# Side-chain changes in a nanobody designed against an XRE family regulator

The starting design is a nanobody (VHH) of 126 residues, modelled in complex with an XRE family transcriptional regulator from Pseudomonadota. The target sequence may represent just one domain of that protein.

Target sequence: MRIDARYLKQLRRYRGLSQERLSDGCIDAGHYVSLSSIKRAEAGKCILYRTAGNLARYFNISVESLMGKDD

Starting nanobody sequence: QVQLQESGGGLVQAGGSLTLSCAVSGLDSRILFLGWFRQAPGKEREFVAAIHILRGSTYYTDSVKGRFTISRDNAKNTVFLQMNSLKPEDTAVYYCAALSSGKISSSVKASEVDYWGQGTQVTVSS

In silico complex, binder last:
Amino acid sequence: MRIDARYLKQLRRYRGLSQERLSDGCIDAGHYVSLSSIKRAEAGKCILYRTAGNLARYFNISVESLMGKDD
Amino acid sequence: QVQLQESGGGLVQAGGSLTLSCAVSGLDSRILFLGWFRQAPGKEREFVAAIHILRGSTYYTDSVKGRFTISRDNAKNTVFLQMNSLKPEDTAVYYCAALSSGKISSSVKASEVDYWGQGTQVTVSS
Repeated sequence: MRIDARYLKQLRRYRGLSQERLSDGCIDAGHYVSLSSIKRAEAGKCILYRTAGNLARYFNISVESLMGKDD
Repeated sequence: QVQLQESGGGLVQAGGSLTLSCAVSGLDSRILFLGWFRQAPGKEREFVAAIHILRGSTYYTDSVKGRFTISRDNAKNTVFLQMNSLKPEDTAVYYCAALSSGKISSSVKASEVDYWGQGTQVTVSS
């Protein structure tokens, strides 16, 4: 699936996180997301539904919001 | 700490207009929405409007669509509610609100709000 790459970058930067620190934060919170998955997502490439779900849980937002749907 | 301070409330005749302001300080990076709720006498706080801090998208409860406009001045960290065509049923205490939830709908509940302002009274006379 594809998520809104610009929105993901905004969410990450709003928290002051590098891509690596975002991956570390997700893993530490129990929501596994690899650094390579974050790089793919911010490049506009497809990622697994599970990965998108874990990103959404980390940010406390819906998957729909992360896809650029209405909040 | 996030602090919200409302201003602009008052008494206005039906059909009139009023602009509410909310000065925001100490914004927490987990907060994604700023908005307005209102509480009429004997009723629960109800959602009025919200704006997404990063994307700028706006959301309104059905009863205020076309009459109220929410906006934000990023430079001054201020949120506004322009209220036009006011009706007596708009009479309420209006609260500025901050939310960390990434999902907003016309049925946002007060329990989802992380920070509240002190409220400003709006009274619409017929």

Residues are numbered sequentially along each chain, without an antibody numbering scheme. All structures and binding effects described here are inferred by computation, and none has been observed experimentally.

The nanobody sits against a site made of helical residues and neighbouring loops. In CDR1, D28 and I31 form backbone hydrogen bonds with target Y14, while L32 rests against target L11 and Y14. In CDR2, H52 both lies against target Y7 and hydrogen-bonds to it, and L54 covers target Q10, L11 and Y14. Nanobody R55 leans on target Y7 and G68 and hydrogen-bonds to the backbone of target S65, while nanobody Y59 meets target D71. CDR3 contributes a backbone hydrogen bond from G102 to target S65.

Each mutant is made from, and compared with, the best design up to that point, called the parent sequence. Mutations always refer to the nanobody.

## 1. S57Y

The S57Y mutant comes out level with the parent sequence in the prediction. The original serine, in CDR2, has no consistent contact with the target, and the much larger tyrosine only grazes D70, near the target's C-terminus. An aromatic ring generally pays off when it is buried, and a glancing encounter with a charged chain end probably buries little. The mutation is not kept.

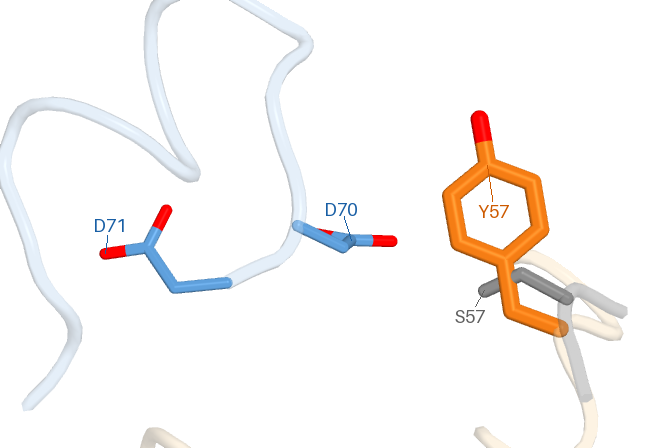
Close-up of S57Y near target D70 and D71, with the old side chain in gray, the new one in orange and the target's residues in blue. Each close-up shows one of several predicted models, with close polar atoms joined by dashes; the text goes by what most predictions agree on, which may be fewer bonds.

## 2. S29G

With S29G, the nanobody comes out ahead in the prediction. Serine at this CDR1 position only brushes target Y14 and R15, whereas the glycine forms a backbone hydrogen bond with R15. Glycine can adopt backbone angles that are difficult for other residues, which may let the loop turn toward the target helix.

Nearby contacts shift as well: nanobody L54 now rests against target Y7, while nanobody L32 loses its packing with target L11. The benefit may therefore reflect a resettling of the loops as well as the new bond. This mutant becomes the parent sequence.

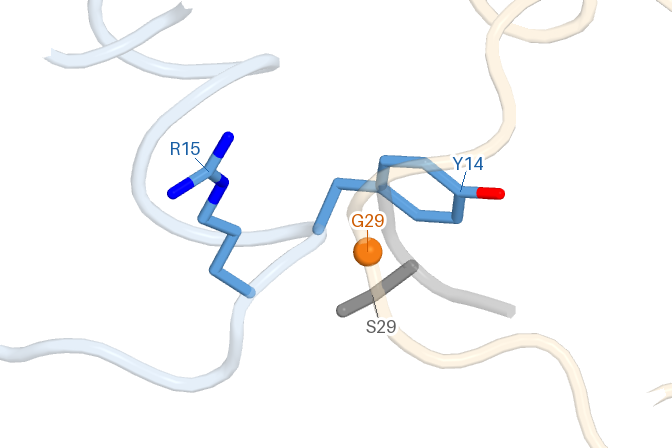
Close-up of S29G with target Y14 and R15.

## 3. S101T

S101T makes no appreciable difference to the prediction. The serine, in CDR3, does not reliably reach the target, and threonine makes only faint contact with target N60. The exchange preserves the hydroxyl and adds a methyl group, apparently too little to form a useful surface against this polar loop residue. Serine stays.

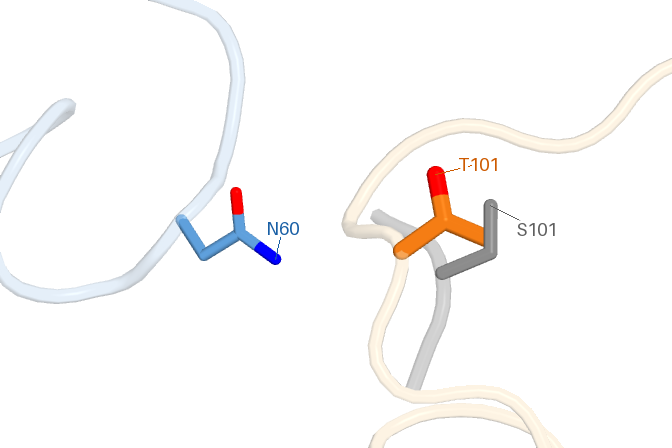
Close-up of S101T with target N60.

## 4. S57N

The prediction places S57N about even with the parent sequence. In that parent, nanobody S57 skims target D71, while the asparagine finds no lasting partner for its amide. Elsewhere, nanobody L54 gains a backbone hydrogen bond to target Q10 and gives up its packing against target Y7. These changes may offset each other, or both may be minor. The mutation is set aside.

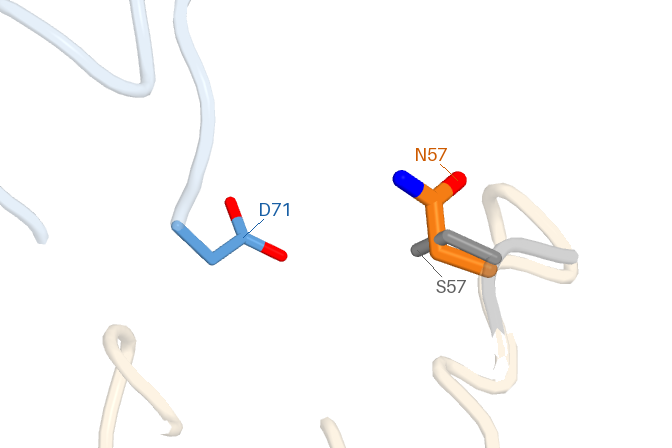
Close-up of S57N with target D71.

## 5. R55Q

R55Q leaves the design far behind in the prediction. In the parent sequence, this CDR2 arginine lies against target Y7 and hydrogen-bonds to the backbone of target S65 and D70, linking a helix to the C-terminal stretch. The glutamine mutant cannot be placed on the target with confidence, so its contacts are unknown.

Glutamine can donate hydrogen bonds, but it is shorter and uncharged, and it plausibly cannot span the same partners. The arginine is retained.

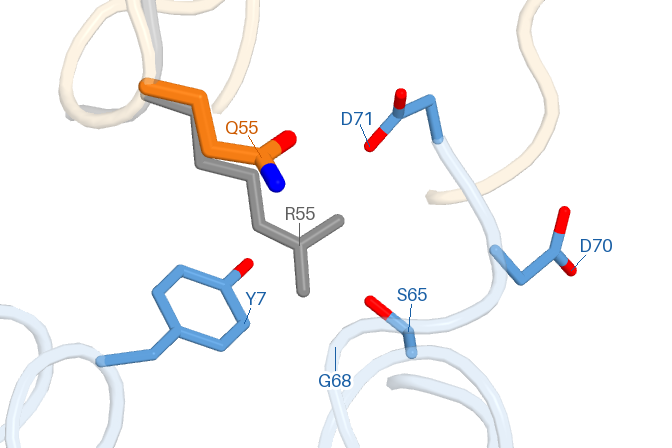
Close-up of R55Q with target Y7, S65, G68, D70 and D71, the mutant being laid onto the pose of the parent sequence.

## 6. Y59W

Y59W comes out neither ahead nor behind in the prediction. The tyrosine, in CDR2, rests against target D71, and the tryptophan touches that residue only lightly. Because D71 ends the target chain and is likely to be mobile, it may offer no firm surface for a larger ring. The looser contact carries no evident cost, which suggests that it contributes little. The parent sequence is unchanged.

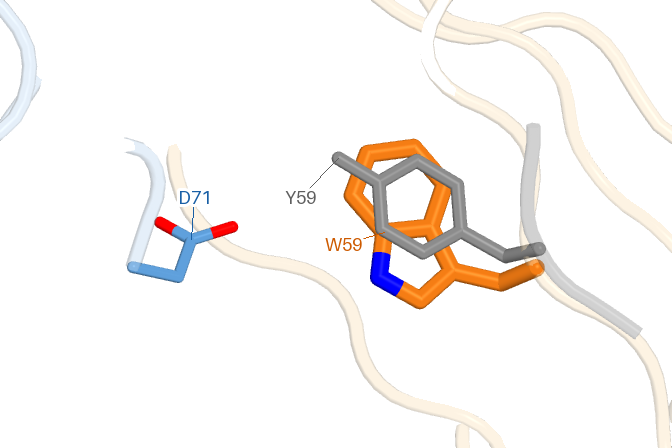
Close-up of Y59W with target D71.

## 7. S57T

For S57T, the predicted result is essentially a tie. The serine's faint contact with target D71 gives way to a similarly faint one between threonine and target D70. Tyrosine, asparagine and threonine all perform much like serine here, as would be expected of a position on the rim of the interface, where side chains remain largely in solvent. The mutation is not carried forward.

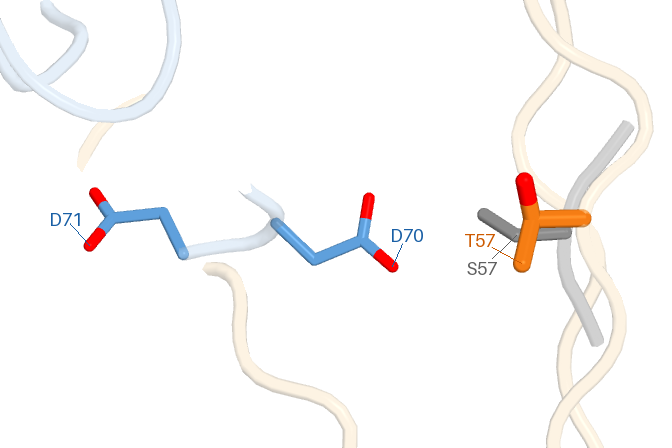
Close-up of S57T with target D70 and D71.

## 8. R55L

The R55L mutant falls a long way behind the parent sequence in the prediction. No reliable binding arrangement emerges to replace the one in which arginine engages target Y7 and the backbone of target S65 and D70. Leucine could in principle offer a nonpolar surface to the tyrosine ring, but its side chain makes no hydrogen bonds. Hydrophobic character alone appears insufficient, and the mutation is discarded.

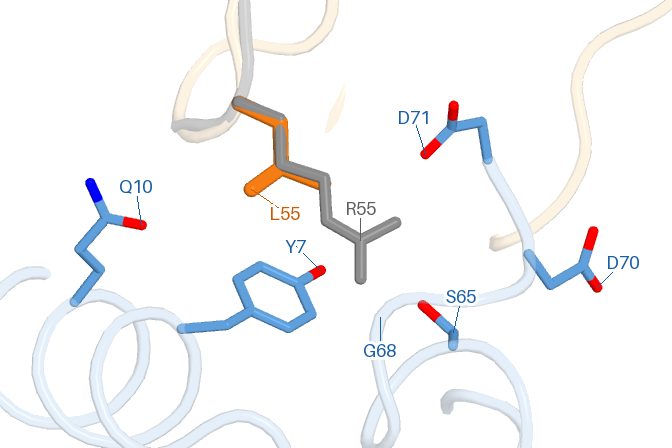
Close-up of R55L superimposed on the pose of the parent sequence, with target Y7, Q10, S65, G68, D70 and D71.

## 9. R55S

Changing the same residue to serine, R55S, puts the nanobody far behind in the prediction. Its position on the target becomes uncertain. Serine has a hydroxyl, but it offers little surface to match the arginine's contact with target Y7, and it is probably much too short to reach the backbone of target S65 and D70. Position 55 remains arginine.

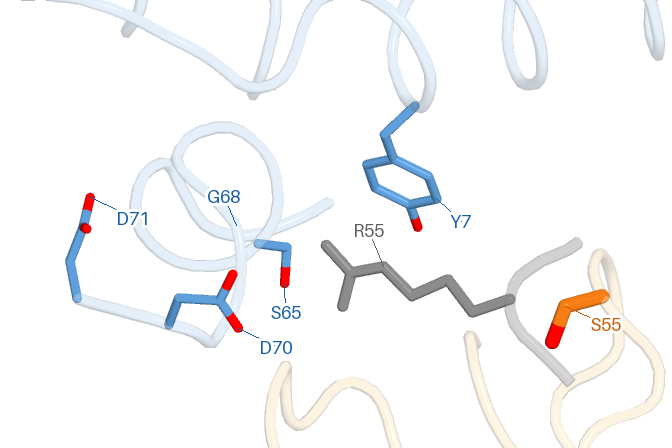
Close-up of R55S with target Y7, S65, G68, D70 and D71.

## 10. R55E

R55E comes out behind by a wide margin in the prediction. Again the model yields no trustworthy placement. Glutamate cannot donate the hydrogen bonds that arginine makes to the target backbone, and it would bring a negative charge toward the acidic target residues D70 and D71.

Repulsion cannot be the whole explanation, since the neutral replacements also fare very poorly. What all of them lack is arginine's combination of length, positive charge and a flat hydrogen-bonding tip. The parent sequence stands.

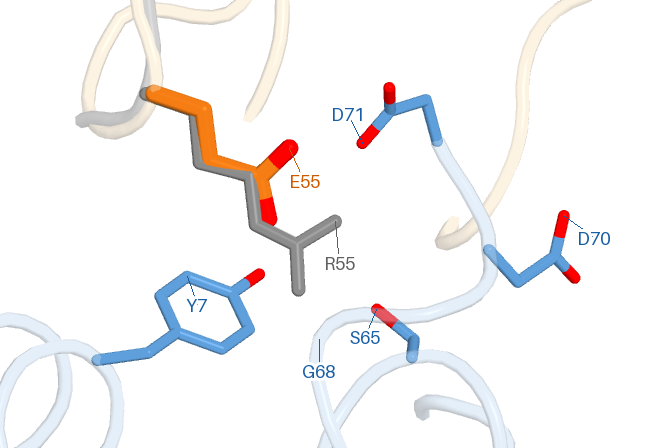
Close-up of R55E laid onto the pose of the parent sequence, with target Y7, S65, G68, D70 and D71.

## 11. L32R

In the prediction, L32R trails the parent sequence by a large margin. The leucine, in CDR1, makes only light contact with target L11, Y14 and I61 in that parent, yet with arginine in its place the complex has no dependable pose. Those neighbours form a largely nonpolar patch, where a long, charged side chain would probably be costly to shield from water. A lightly contacting residue can thus still be hard to replace. Leucine is kept.

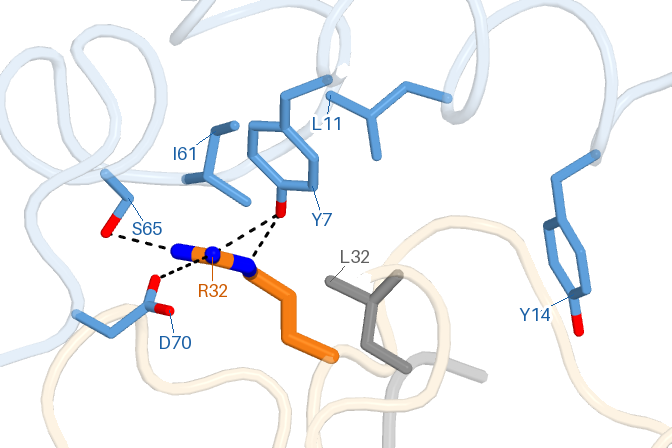
Close-up of L32R with target Y7, L11, Y14, I61, S65 and D70.

## 12. I53V

I53V moves the design ahead in the prediction. Both isoleucine and valine rest against target Y14 from this CDR2 position, so the branched, nonpolar contact survives the loss of one carbon. The new contact appears in CDR3, where nanobody K103 now lies against target I61.

A slightly smaller side chain may let the nanobody settle more closely, although the contacts do not show how the effect reaches CDR3. The mutant, carrying S29G and I53V, becomes the parent sequence.

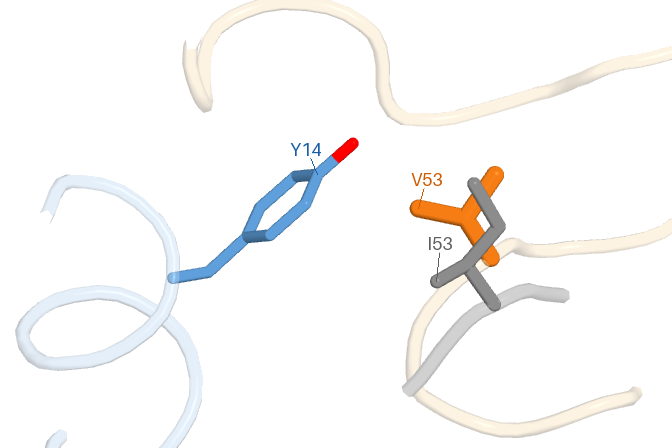
Close-up of I53V with target Y14.

## 13. D28N

The D28N mutant finishes on a par with the parent sequence in the prediction. The aspartate, in CDR1, no longer contacts the target consistently in this background, while asparagine shows a backbone hydrogen bond to target Y14, as aspartate does in the starting design. Such a bond needs no particular side chain, and neither regaining it nor removing the negative charge appears to matter much. The mutation is not adopted.

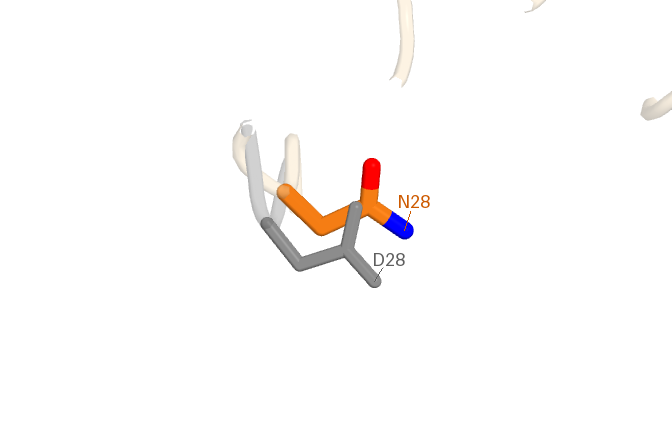
Close-up of D28N, with no target residue near enough to be drawn.

## 14. F33N

Introducing F33N brings the nanobody out ahead in the prediction. Neither the phenylalanine nor the asparagine at this CDR1 position makes sustained contact with the target, so the contacts do not explain the gain. Exchanging a bulky ring for a small polar group might change how the loop presents the adjacent nanobody L32, but that is conjecture. F33N joins S29G and I53V in the parent sequence.

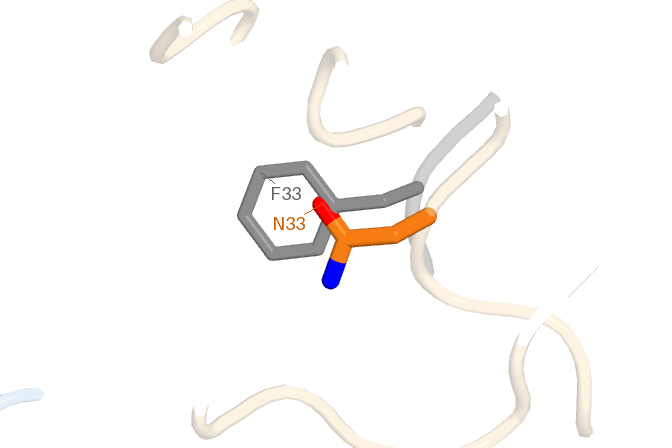
Close-up of F33N, where no target residue lies close enough to be shown.

## 15. I31F

I31F comes out far behind in the prediction. Phenylalanine preserves the backbone hydrogen bond that isoleucine makes from CDR1 to target Y14, and nanobody L32 even regains its packing against target L11. These contacts give no reason for so large a setback. One possibility is that the ring fits poorly within the nanobody's own loop, where the more compact isoleucine is accommodated. Isoleucine stays.

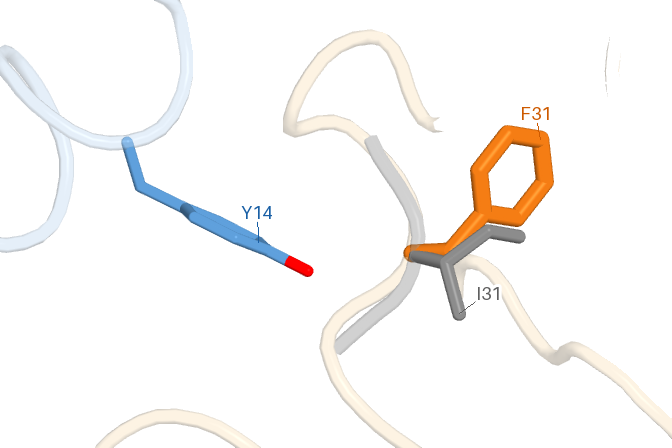
Close-up of I31F with target Y14.

## 16. L32E

With L32E, the design drops far behind the parent sequence in the prediction. Leucine rests against target Y14 in that parent, whereas the glutamate mutant has no well-defined position on the target. A carboxylate is strongly hydrated and would be a poor match for the nonpolar surface around target L11 and Y14. Since arginine is also very unfavorable here, reversing the sign of the charge evidently offers no remedy. The mutation is dropped.

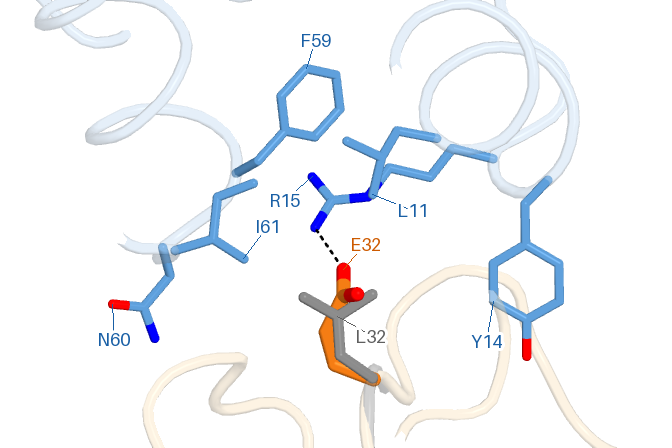
Close-up of L32E with target L11, Y14, R15, F59, N60 and I61.

## 17. L32I

The prediction puts L32I far behind the parent sequence. The leucine's packing against target Y14 is replaced by a marginal contact between isoleucine and target L11, and nanobody L54 no longer rests against target Y7.

Isoleucine matches leucine in size and nonpolar character but branches closer to the backbone. Charge alone therefore cannot explain the sensitivity of position 32. The more likely common factor is that none of the replacements reproduces leucine's shape. The mutation is not kept.

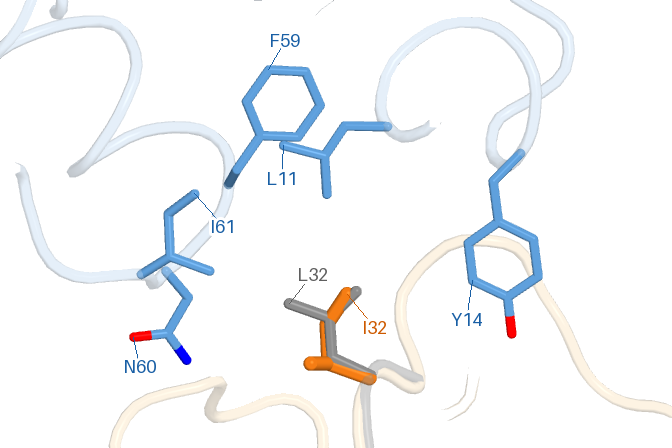
Close-up of L32I with target L11, Y14, F59, N60 and I61.

## The final design and what the target favors

The best design overall carries S29G, F33N and I53V. It comes out far ahead of the starting design in the prediction, although its modelled interface is only moderately confident.

Final nanobody sequence: QVQLQESGGGLVQAGGSLTLSCAVSGLDGRILNLGWFRQAPGKEREFVAAIHVLRGSTYYTDSVKGRFTISRDNAKNTVFLQMNSLKPEDTAVYYCAALSSGKISSSVKASEVDYWGQGTQVTVSS

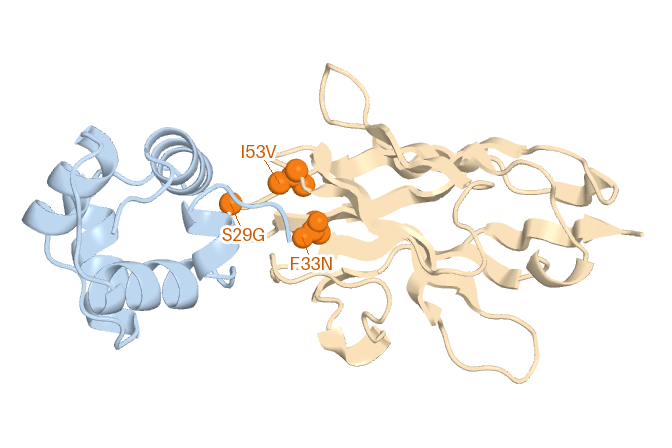
The whole final complex, with the target in pale blue, the nanobody in pale orange and the side chains that differ from the start as orange spheres.

The predicted interface centres on the target helix bearing Y7, Q10, L11 and Y14. Nanobody L54 lies across these residues, L32 and V53 rest against target Y14, and the I31 backbone hydrogen-bonds to it. Nanobody H52 and R55 both lie against target Y7, with H52 also hydrogen-bonding to it. R55 additionally forms a salt bridge with target D4 and a hydrogen bond to the backbone of target S65.

In CDR3, G102 makes a backbone-to-backbone hydrogen bond with target N60, and K103 lies along target N60, I61 and S62. One possible weakness is nanobody R30, which sits near the like-charged target R15. Position 30 is untested, as are 52, 54, 102 and 103.

The predictions favor a nanobody with arginine at 55, to reach both target Y7 and the polar groups around it, and leucine at 32, to fit the nonpolar patch beside target Y14. They also favor flexible glycine at 29, compact valine at 53 and, for reasons that remain unclear, asparagine at 33. The changes tried at 28, 57, 59 and 101 offer no predicted advantage. The changes to avoid are shorter, neutral or acidic side chains at 55, charge or altered branching at 32, and the bulky phenylalanine ring at 31.